Replacements in a minibinder against a putative phage-like protein

The target is a putative phage-like protein from Alphaproteobacteria.

Target sequence: MIDELGLAHARSRIDLAVFNGHLHGYEIKSAADTLGRLPRQLATYMGALQKLTLVVATRHLEAAAAIAPEWCGMTEIVEGPRGGITFTSHRRARVNPGLDPFMLAHLLWHPEAQNLLRARGASNADVNAPRVRLYRVLADEVPVRELAPAIKAAMASRTRWRDHPQPL

Starting binder: MDLPALIRTFSGKILLVEIDEPEDGPLEQTLTLKDGAEYRITIEPGKTTITRIKEPTNPNAPDEPAEDNPRVRPLLR

In silico complex, binder last:
């Protein structure tokens, strides 16, 4: 059930990430999985994802709902006897109220962050600032509604982003 | 309303798709892959059911969505 690409590259702790208006992560827990790592996985994701949905087997619904924040989506996955699959949304994801724009901005590589600030008319001092200050300026000056699409465009321009886990 | 879904093809590949939720209530459509496989998709508010209805007829063709599948879009990964 789970896409092995995310698991093989360890640095990404989310099973799938999709960017179709929001950066939306999906964490999949099959019936064979345990939920023991879920609280730590969620703590890691909460800074950098605009939305998160847990896709869980039926037996995990109650426990996953107790662990996950209320803004997280909850989708049940059921595999039928002939290989049919049913997805049932029990709770739609909302925009993460704890999104950290500083952590979101770090999804940009350093040159991409510099280019975004430069294109927005930032001073040379800000564009050439030390990395922590650069990303702080970016997070403070660029609204998330503009920052998130810029991150999507940057990721789409990378030559190998589909073949490797993305840093979060 | 858009709902993400996972489809396991007959070759075992996982397709990630986005399905447009209908405004006027339940909808059923067929998703056709380039290899000729077909899936019945039943779309209800908050619920999507995907049933395998036809095996591939051309195993040499990719198990990817055919070009004209209304309400179903590949998700960017």
């Amino acid at each position: 059930m789970i896409d092995e690409l995310g698991l093989a590259h360890a640095r990404s702790r989310i099973d799938l990430a999709v960017f179709n208006g929001h950066l939306h992560g999906y964490e999949i827990k099959s019936a064979a999985d345990t939920l023991g790592r879920l609280p730590r996985q969620l703590a890691t994701y909460m800074g950098a994802l605009q939305k998160l949905t847990l896709v869980v087997a039926t037996r995990h619904l109650e426990a996953a709902a107790a662990i996950a924040p209320e803004w997280c989506g909850m989708t049940e996955i059921v595999e039928g006897p002939r290989g049919g699959i049913t997805f049932t949304s029990h709770r739609r994801a909302r925009v993460n109220p704890g999104l950290d724009p500083f952590m979101l901005a770090h999804l940009l590589w350093h040159p991409e962050a510099q280019n975004l600030l430069r294109a927005r008319g930032a001073s040379n001092a800000d564009v050439n600032a030390p990395r922590v200050r650069l990303y702080r300026v970016l997070a403070d000056e660029v609204p998330v509604r503009e920052l998130a699409p810029a991150i999507k465009a940057a990721m789409a321009s990378r030559t190998r982003w589909r073949d490797h886990p993305q840093p979060l | 309303m858009d709902l993400p879904a996972l489809i396991r093809t007959f070759s075992g590949k996982i397709l990630l798709v986005e399905i447009d939720e209908p405004e006027d209530g339940p909808l059923e459509q067929t998703l056709t892959l380039k290899d000729g496989a077909e899936y019945r998709i039943t779309i209800e508010p908050g619920k999507t059911t995907i049933t395998r209805i036809k095996e591939p007829t051309n195993p040499n063709a990719p198990d990817e969505p055919a070009e004209d599948n209304p309400r179903v879009r590949p998700l960017l990964r």

All structures and effects here come from computer predictions, and none has been confirmed by experiment.

Step 1. Q: Say we engineer p.Thr48Ile into the binder. Is the prediction a gain, a loss or no real change in binding? A: A gain. Position 48, in the binder's fifth strand, makes a backbone hydrogen bond to target Phe87 before and after. The binder shifts, bringing its Leu6 against target Ile28 and its Leu16 and Leu75 against target Tyr26. Isoleucine keeps threonine's strand-friendly branching but drops the hydroxyl, which may help these nonpolar surfaces settle together. This becomes the running best.

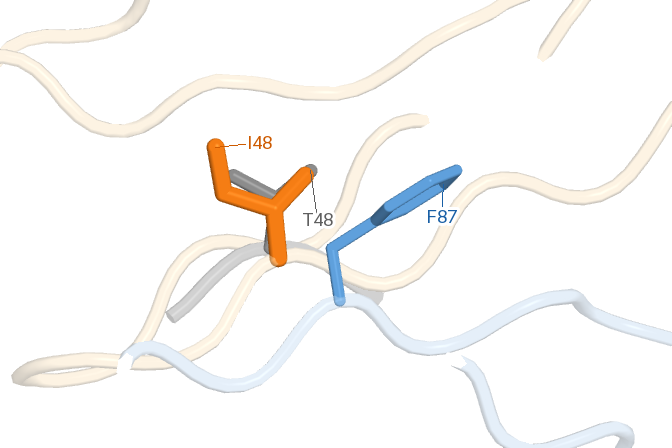
p.Thr48Ile beside target Phe87, with the old side chain in gray, the new one in orange and target residues in blue. Only one of the repeated predictions is pictured each time, with dashes for its possible hydrogen bonds; some don't hold up in repeat predictions, and the text doesn't count them.

Step 2. Q: Would the p.Pro4Phe variant be a stronger or a weaker candidate for binding? A: Much weaker, the prediction suggests. Pro4, in the binder's first strand, rests against target Tyr26. With phenylalanine there, no reliable bound arrangement emerges, so there are no new contacts to explain the loss. The running best keeps proline.

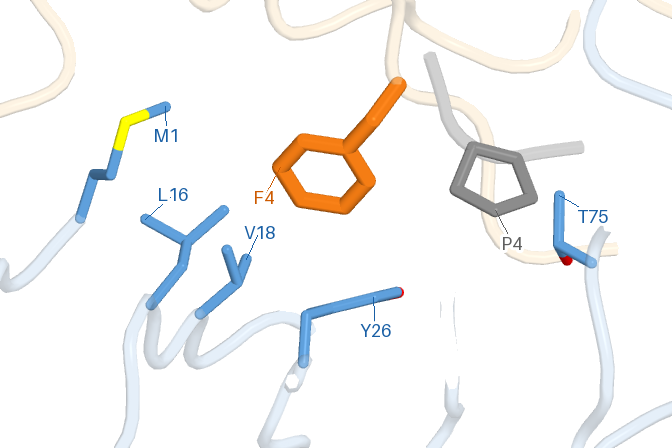
p.Pro4Phe with target Met1, Leu16, Val18, Tyr26 and Thr75.

Step 3. Q: Is p.Glu18Arg predicted to harm or help the complex? A: It is harmful. Glu18, in the binder's second strand, only grazes target Asn20, whereas arginine lies against it. The binder moves and its Leu3 reaches target Ser89, but the contacts with target Ile28 and Tyr26 gained in step 1 disappear. The longer, oppositely charged side chain seems to cost more in nonpolar packing than it adds. Glu18 stays.

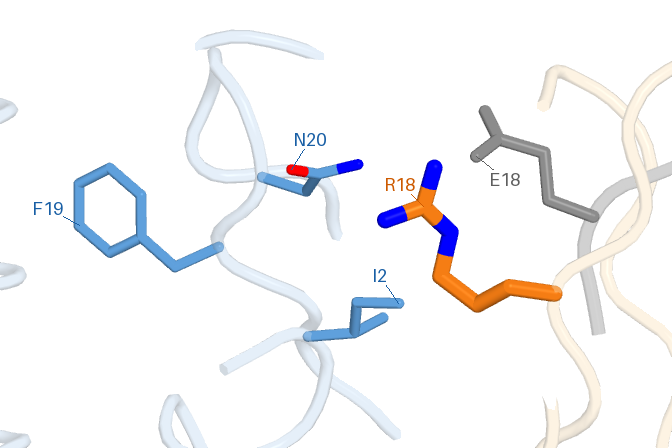
p.Glu18Arg with target Ile2, Phe19 and Asn20.

Step 4. Q: How would you characterise the joint impact of p.Gln29Glu and p.Ile48Val on the modelled bound state? A: It is stabilised. Binder position 29, in the third strand, has no lasting target contact as either residue. Val48, smaller than isoleucine but still branched and nonpolar, keeps the backbone bond to target Phe87. The contacts do not explain the gain, and neither replacement can be credited alone. Both enter the running best.

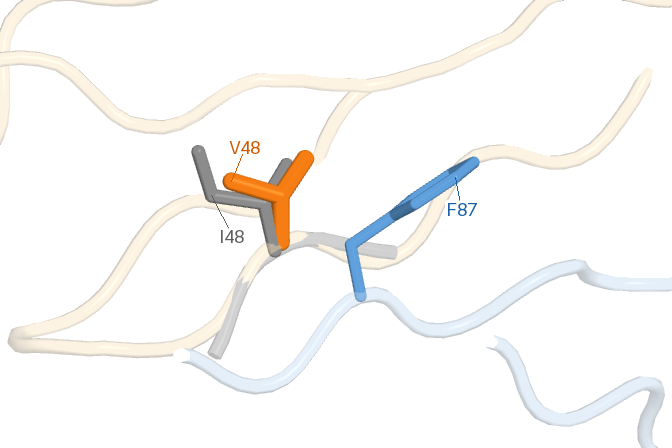
p.Ile48Val beside target Phe87.

Step 5. Q: Is the p.Ala5Phe variant predicted to bind more strongly? A: No, it appears to bind far more weakly. Both residues at this first-strand position touch target Phe87, but with phenylalanine the binder shifts and its Leu16 leaves target Tyr26. A large ring probably needs more room than this spot offers. Ala5 stays.

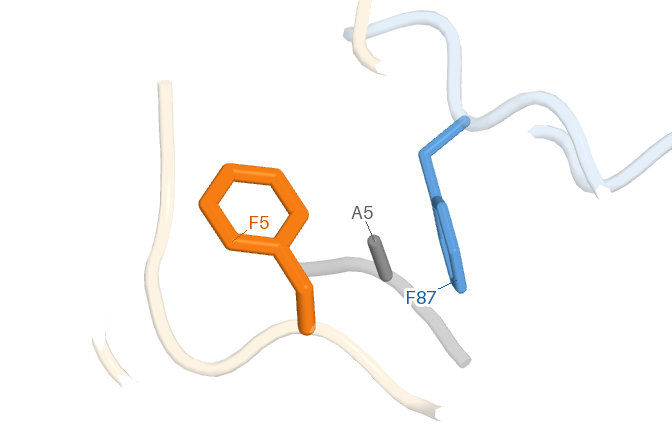
p.Ala5Phe beside target Phe87.

Step 6. Q: Do p.Glu18Pro and p.Arg77Tyr together reduce the binder's predicted affinity? A: Yes, they reduce it. In the running best, Glu18 hydrogen-bonds to target Tyr26, while proline, a poor fit for most strands, makes no stable contact. The binder's last residue trades a salt bridge with target Asp15 for packing against target Ile2 and Trp161. As the binder repositions, its Asp2 pairs with target Lys51, its Leu3 meets target Ser89 and its Leu76 meets target Phe19, while its Met1 leaves target Arg92. The new contacts apparently do not compensate, and both replacements are dropped.

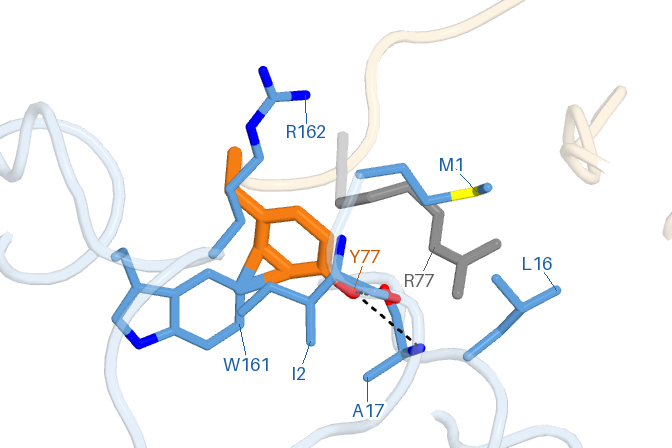
p.Arg77Tyr, with the old binder overlaid on the new pose, among target Met1, Ile2, Leu16, Ala17, Trp161 and Arg162.

Step 7. Q: Say we introduce p.Val48Phe. Should we expect a gain, a loss or no real change in binding? A: A large loss. The backbone bond to target Phe87 survives, and binder Thr49 now touches target Thr86. However, the binder shifts, pulling its Ala5 off target Phe87 and its Leu16 off target Tyr26. Since isoleucine and valine are both accommodated, the likely trouble is the ring's bulk and shape. Val48 stays.

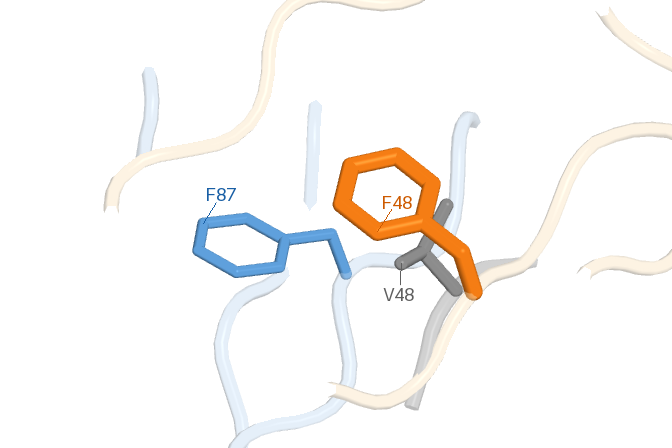
p.Val48Phe beside target Phe87.

Step 8. Q: Would the p.Arg77Lys variant be a stronger or a weaker candidate in the model? A: Neither; it seems equivalent. Lysine keeps the positive charge at the binder's tail but loses the salt bridge to target Asp15, with nothing steady in its place. Binder Met1 also parts from target Arg92. Neither contact seems essential, which hints that the lost salt bridge was not the main problem in step 6. The running best keeps Arg77.

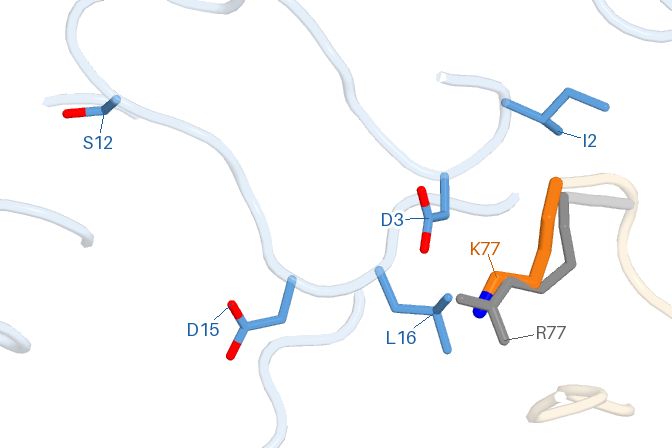
p.Arg77Lys with target Ile2, Asp3, Ser12, Asp15 and Leu16.

Step 9. Q: Is p.Leu75Ile expected to be harmful or helpful to the complex? A: Neither; it is roughly neutral. Leu75, in the binder's tail, sits against target Ala17 and Tyr26. Isoleucine keeps both and adds target Asp15, while the binder shifts and its Met1 leaves target Arg92. Two nonpolar side chains of equal size appear to serve about equally here. Leu75 stays.

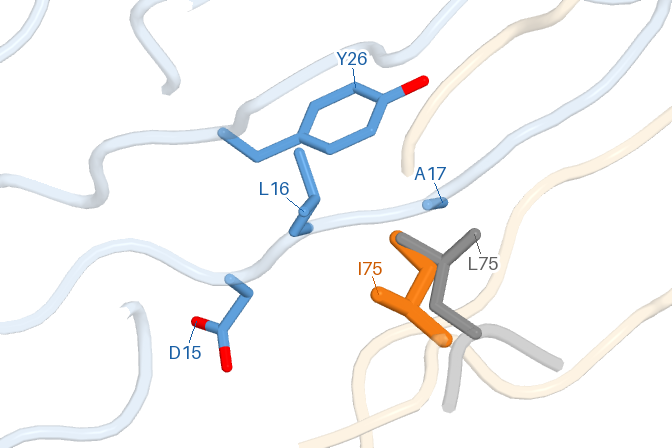
p.Leu75Ile with target Asp15, Leu16, Ala17 and Tyr26.

Step 10. Q: What do p.Leu3Arg and p.Glu18His together do to the predicted bound state? A: It is greatly destabilised. Leu3, in the binder's first strand, brushes target Ser89, whereas arginine finds no regular partner. His18 gives up the hydrogen bond to target Tyr26 and only skims target Val18 and Asn20. The binder moves, its Met1 losing target Arg92 and its Leu16 losing target Tyr26. The blame cannot be divided, although every variant lacking Glu18 so far has fared worse. Neither replacement is kept.

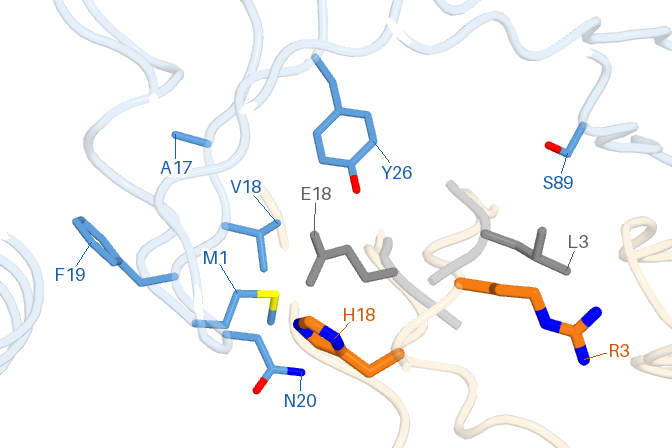
p.Glu18His and p.Leu3Arg with target Met1, Ala17, Val18, Phe19, Asn20, Tyr26 and Ser89.

Step 11. Q: Is the variant with p.Leu6Val and p.Lys47Leu predicted to bind more strongly? A: No, it appears to bind much more weakly. Binder Leu6, in the first strand, lies against target Ile28 and Phe87, and binder Lys47, in the fifth, lies against target Thr86. The variant yields no trustworthy docked structure. Valine may be too short to reach its partners, or leucine may suit the polar threonine less well than lysine does; this step cannot tell. Both are discarded.

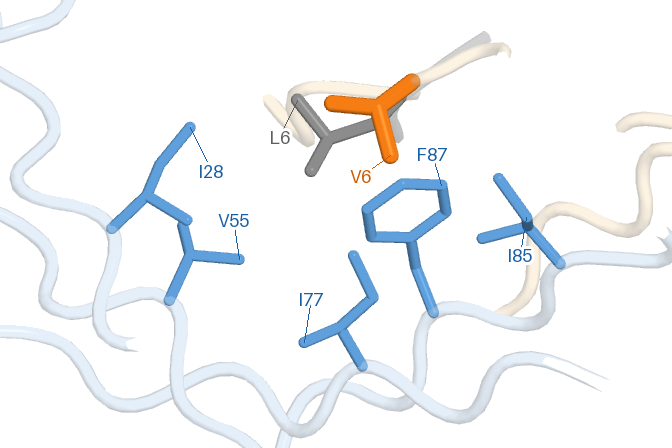
p.Leu6Val with target Ile28, Val55, Ile77, Ile85 and Phe87.

Step 12. Q: Does p.Gly46Ile reduce the binder's computed affinity? A: Yes, sharply. Gly46, in the loop leading into the binder's fifth strand, makes a backbone hydrogen bond with target Ser89. With isoleucine, the binder cannot be placed with any certainty. Glycine permits tight turns and close backbone approaches, and a branched side chain may obstruct either. Gly46 stays.

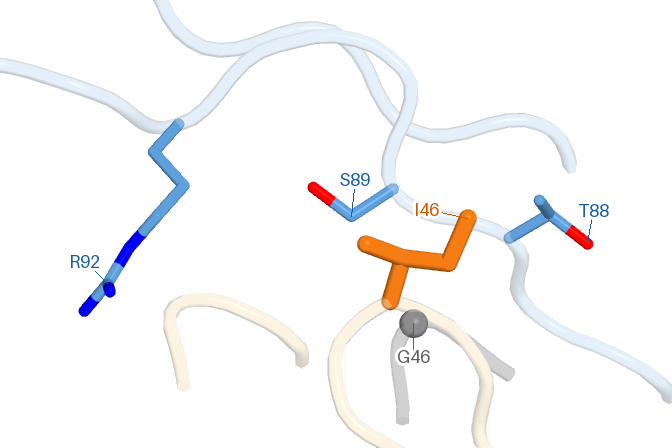
p.Gly46Ile with target Thr88, Ser89 and Arg92.

Step 13. Q: Say we engineer in p.Ala5Leu and p.Asp20His. Is a gain, a loss or no real change predicted? A: A large loss. Binder position 20, in the second strand, holds no steady target contact either way. Leu5 still touches target Phe87, but the binder shifts and its Leu16 loses target Tyr26, just as in step 5. That repetition suggests crowding at position 5, though His20 may contribute. Neither is kept.

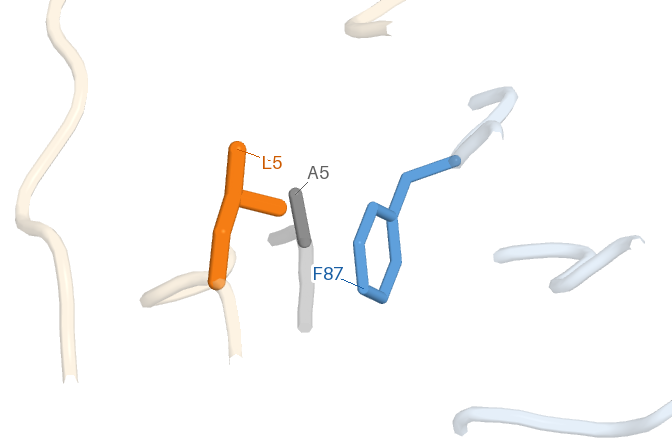
p.Ala5Leu beside target Phe87.

Step 14. Q: Would the p.Met1Trp variant be a stronger or a weaker candidate for binding? A: Weaker, by prediction. The binder's flexible first residue lies against target Arg92, while tryptophan finds no lasting partner. In the shifted complex, binder Asp2 touches target His24 and hydrogen-bonds to the backbone of target Ala93, and binder Leu3 meets target Ser89, but binder Ile50 comes off target Phe87. Losing the Arg92 contact cost little in steps 8 and 9, so the disturbed packing on Phe87 is the likelier cause. Met1 stays.

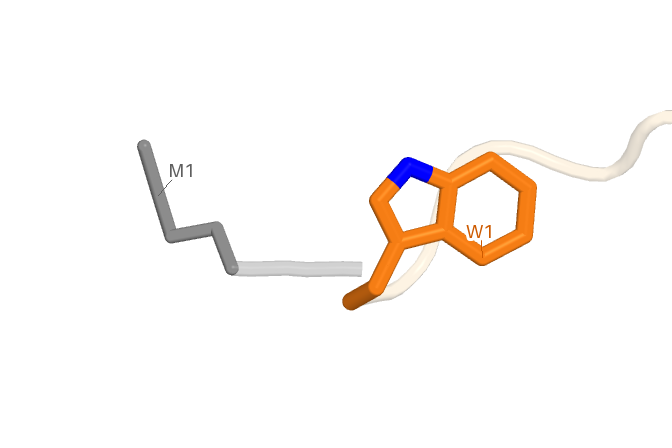
p.Met1Trp, with the old binder overlaid on the new pose and no target residue near enough to draw.

Step 15. Q: Is p.Pro4Phe, made on the present running best, predicted to harm or help the complex? A: It is helpful. Binder Pro4 touches target Tyr26 and Thr75. Phenylalanine keeps both and extends to target Thr53 and Val55, and binder Leu6 also gains Val55. The ring appears to cover a patch of the target's strands that proline cannot span. The same replacement fared very badly in step 2, before Glu29 and Val48 were present, so its effect seems to depend on the background. Perhaps the smaller residue at 48 leaves room, but the contacts do not establish this. Phe4 joins the running best.

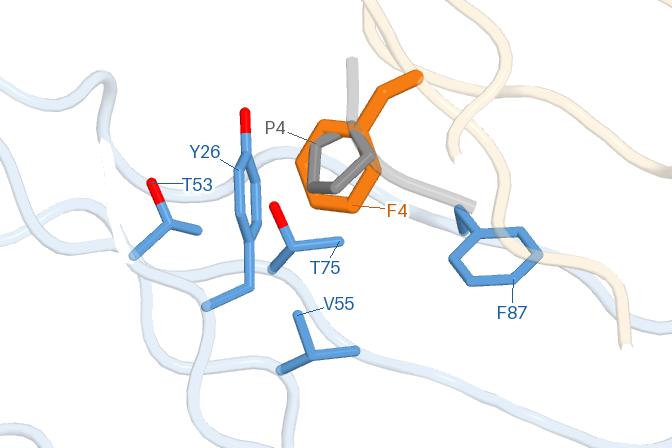
p.Pro4Phe with target Tyr26, Thr53, Val55, Thr75 and Phe87.

Step 16. Q: How would you characterise the impact of p.Leu6Phe on the modelled bound state? A: Its stability is essentially unaltered. Binder Leu6 contacts target Ile28, Val55 and Phe87, and phenylalanine adds target Leu16 and Tyr26. This nonpolar patch accepts the ring, but the wider contact brings no clear benefit, perhaps because leucine already fills it adequately. Leu6 stays.

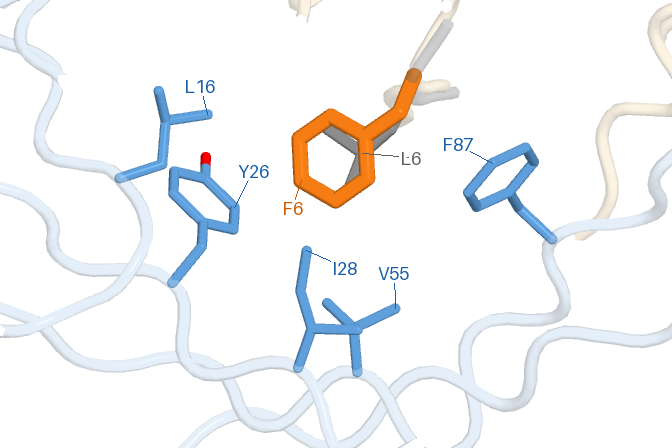
p.Leu6Phe with target Leu16, Tyr26, Ile28, Val55 and Phe87.

The best design overall is that of step 15, which differs from the start by p.Pro4Phe, p.Gln29Glu and p.Thr48Val. It is predicted to bind far better than the starting binder, with a confidently modelled interface.

Final binder: MDLFALIRTFSGKILLVEIDEPEDGPLEETLTLKDGAEYRITIEPGKVTITRIKEPTNPNAPDEPAEDNPRVRPLLR

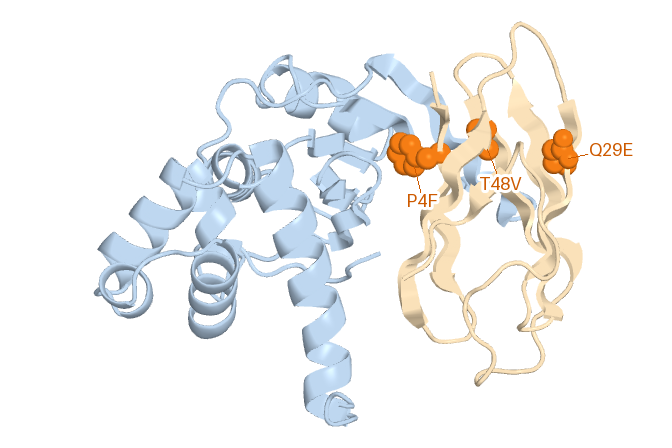
The whole final complex, with the target in pale blue, the binder in pale orange and side chains that differ from the start as orange spheres.

The predictions favor a binder that pairs with a target strand, through backbone bonds from binder Gly46, Val48 and Ile50 to target Ser89, Phe87 and Ile85. They also favor nonpolar cover for the neighbouring strands: binder Phe4 over target Tyr26, Thr53, Val55 and Thr75, leucine or phenylalanine at binder position 6 over target Ile28, Val55 and Phe87, and binder Leu16 over target Leu16, Val18 and Tyr26. Phe4 helps only in the background containing Glu29 and Val48.

Size matters near the paired strand, where the preferred binder residues are glycine at 46, alanine at 5 and a compact, branched, nonpolar residue at 48. Glutamate is favored at binder position 18, where it ends up hydrogen-bonded to target Asn20. Binder Glu21 forms a salt bridge with target Arg92, though it is never varied, and the tail tolerates conservative replacements at 75 and 77. The things to avoid are added bulk at binder positions 1, 5 and 46, an aromatic ring at 48, and changes that pull binder Leu16 off target Tyr26, a recurring feature of the designs predicted to be weaker.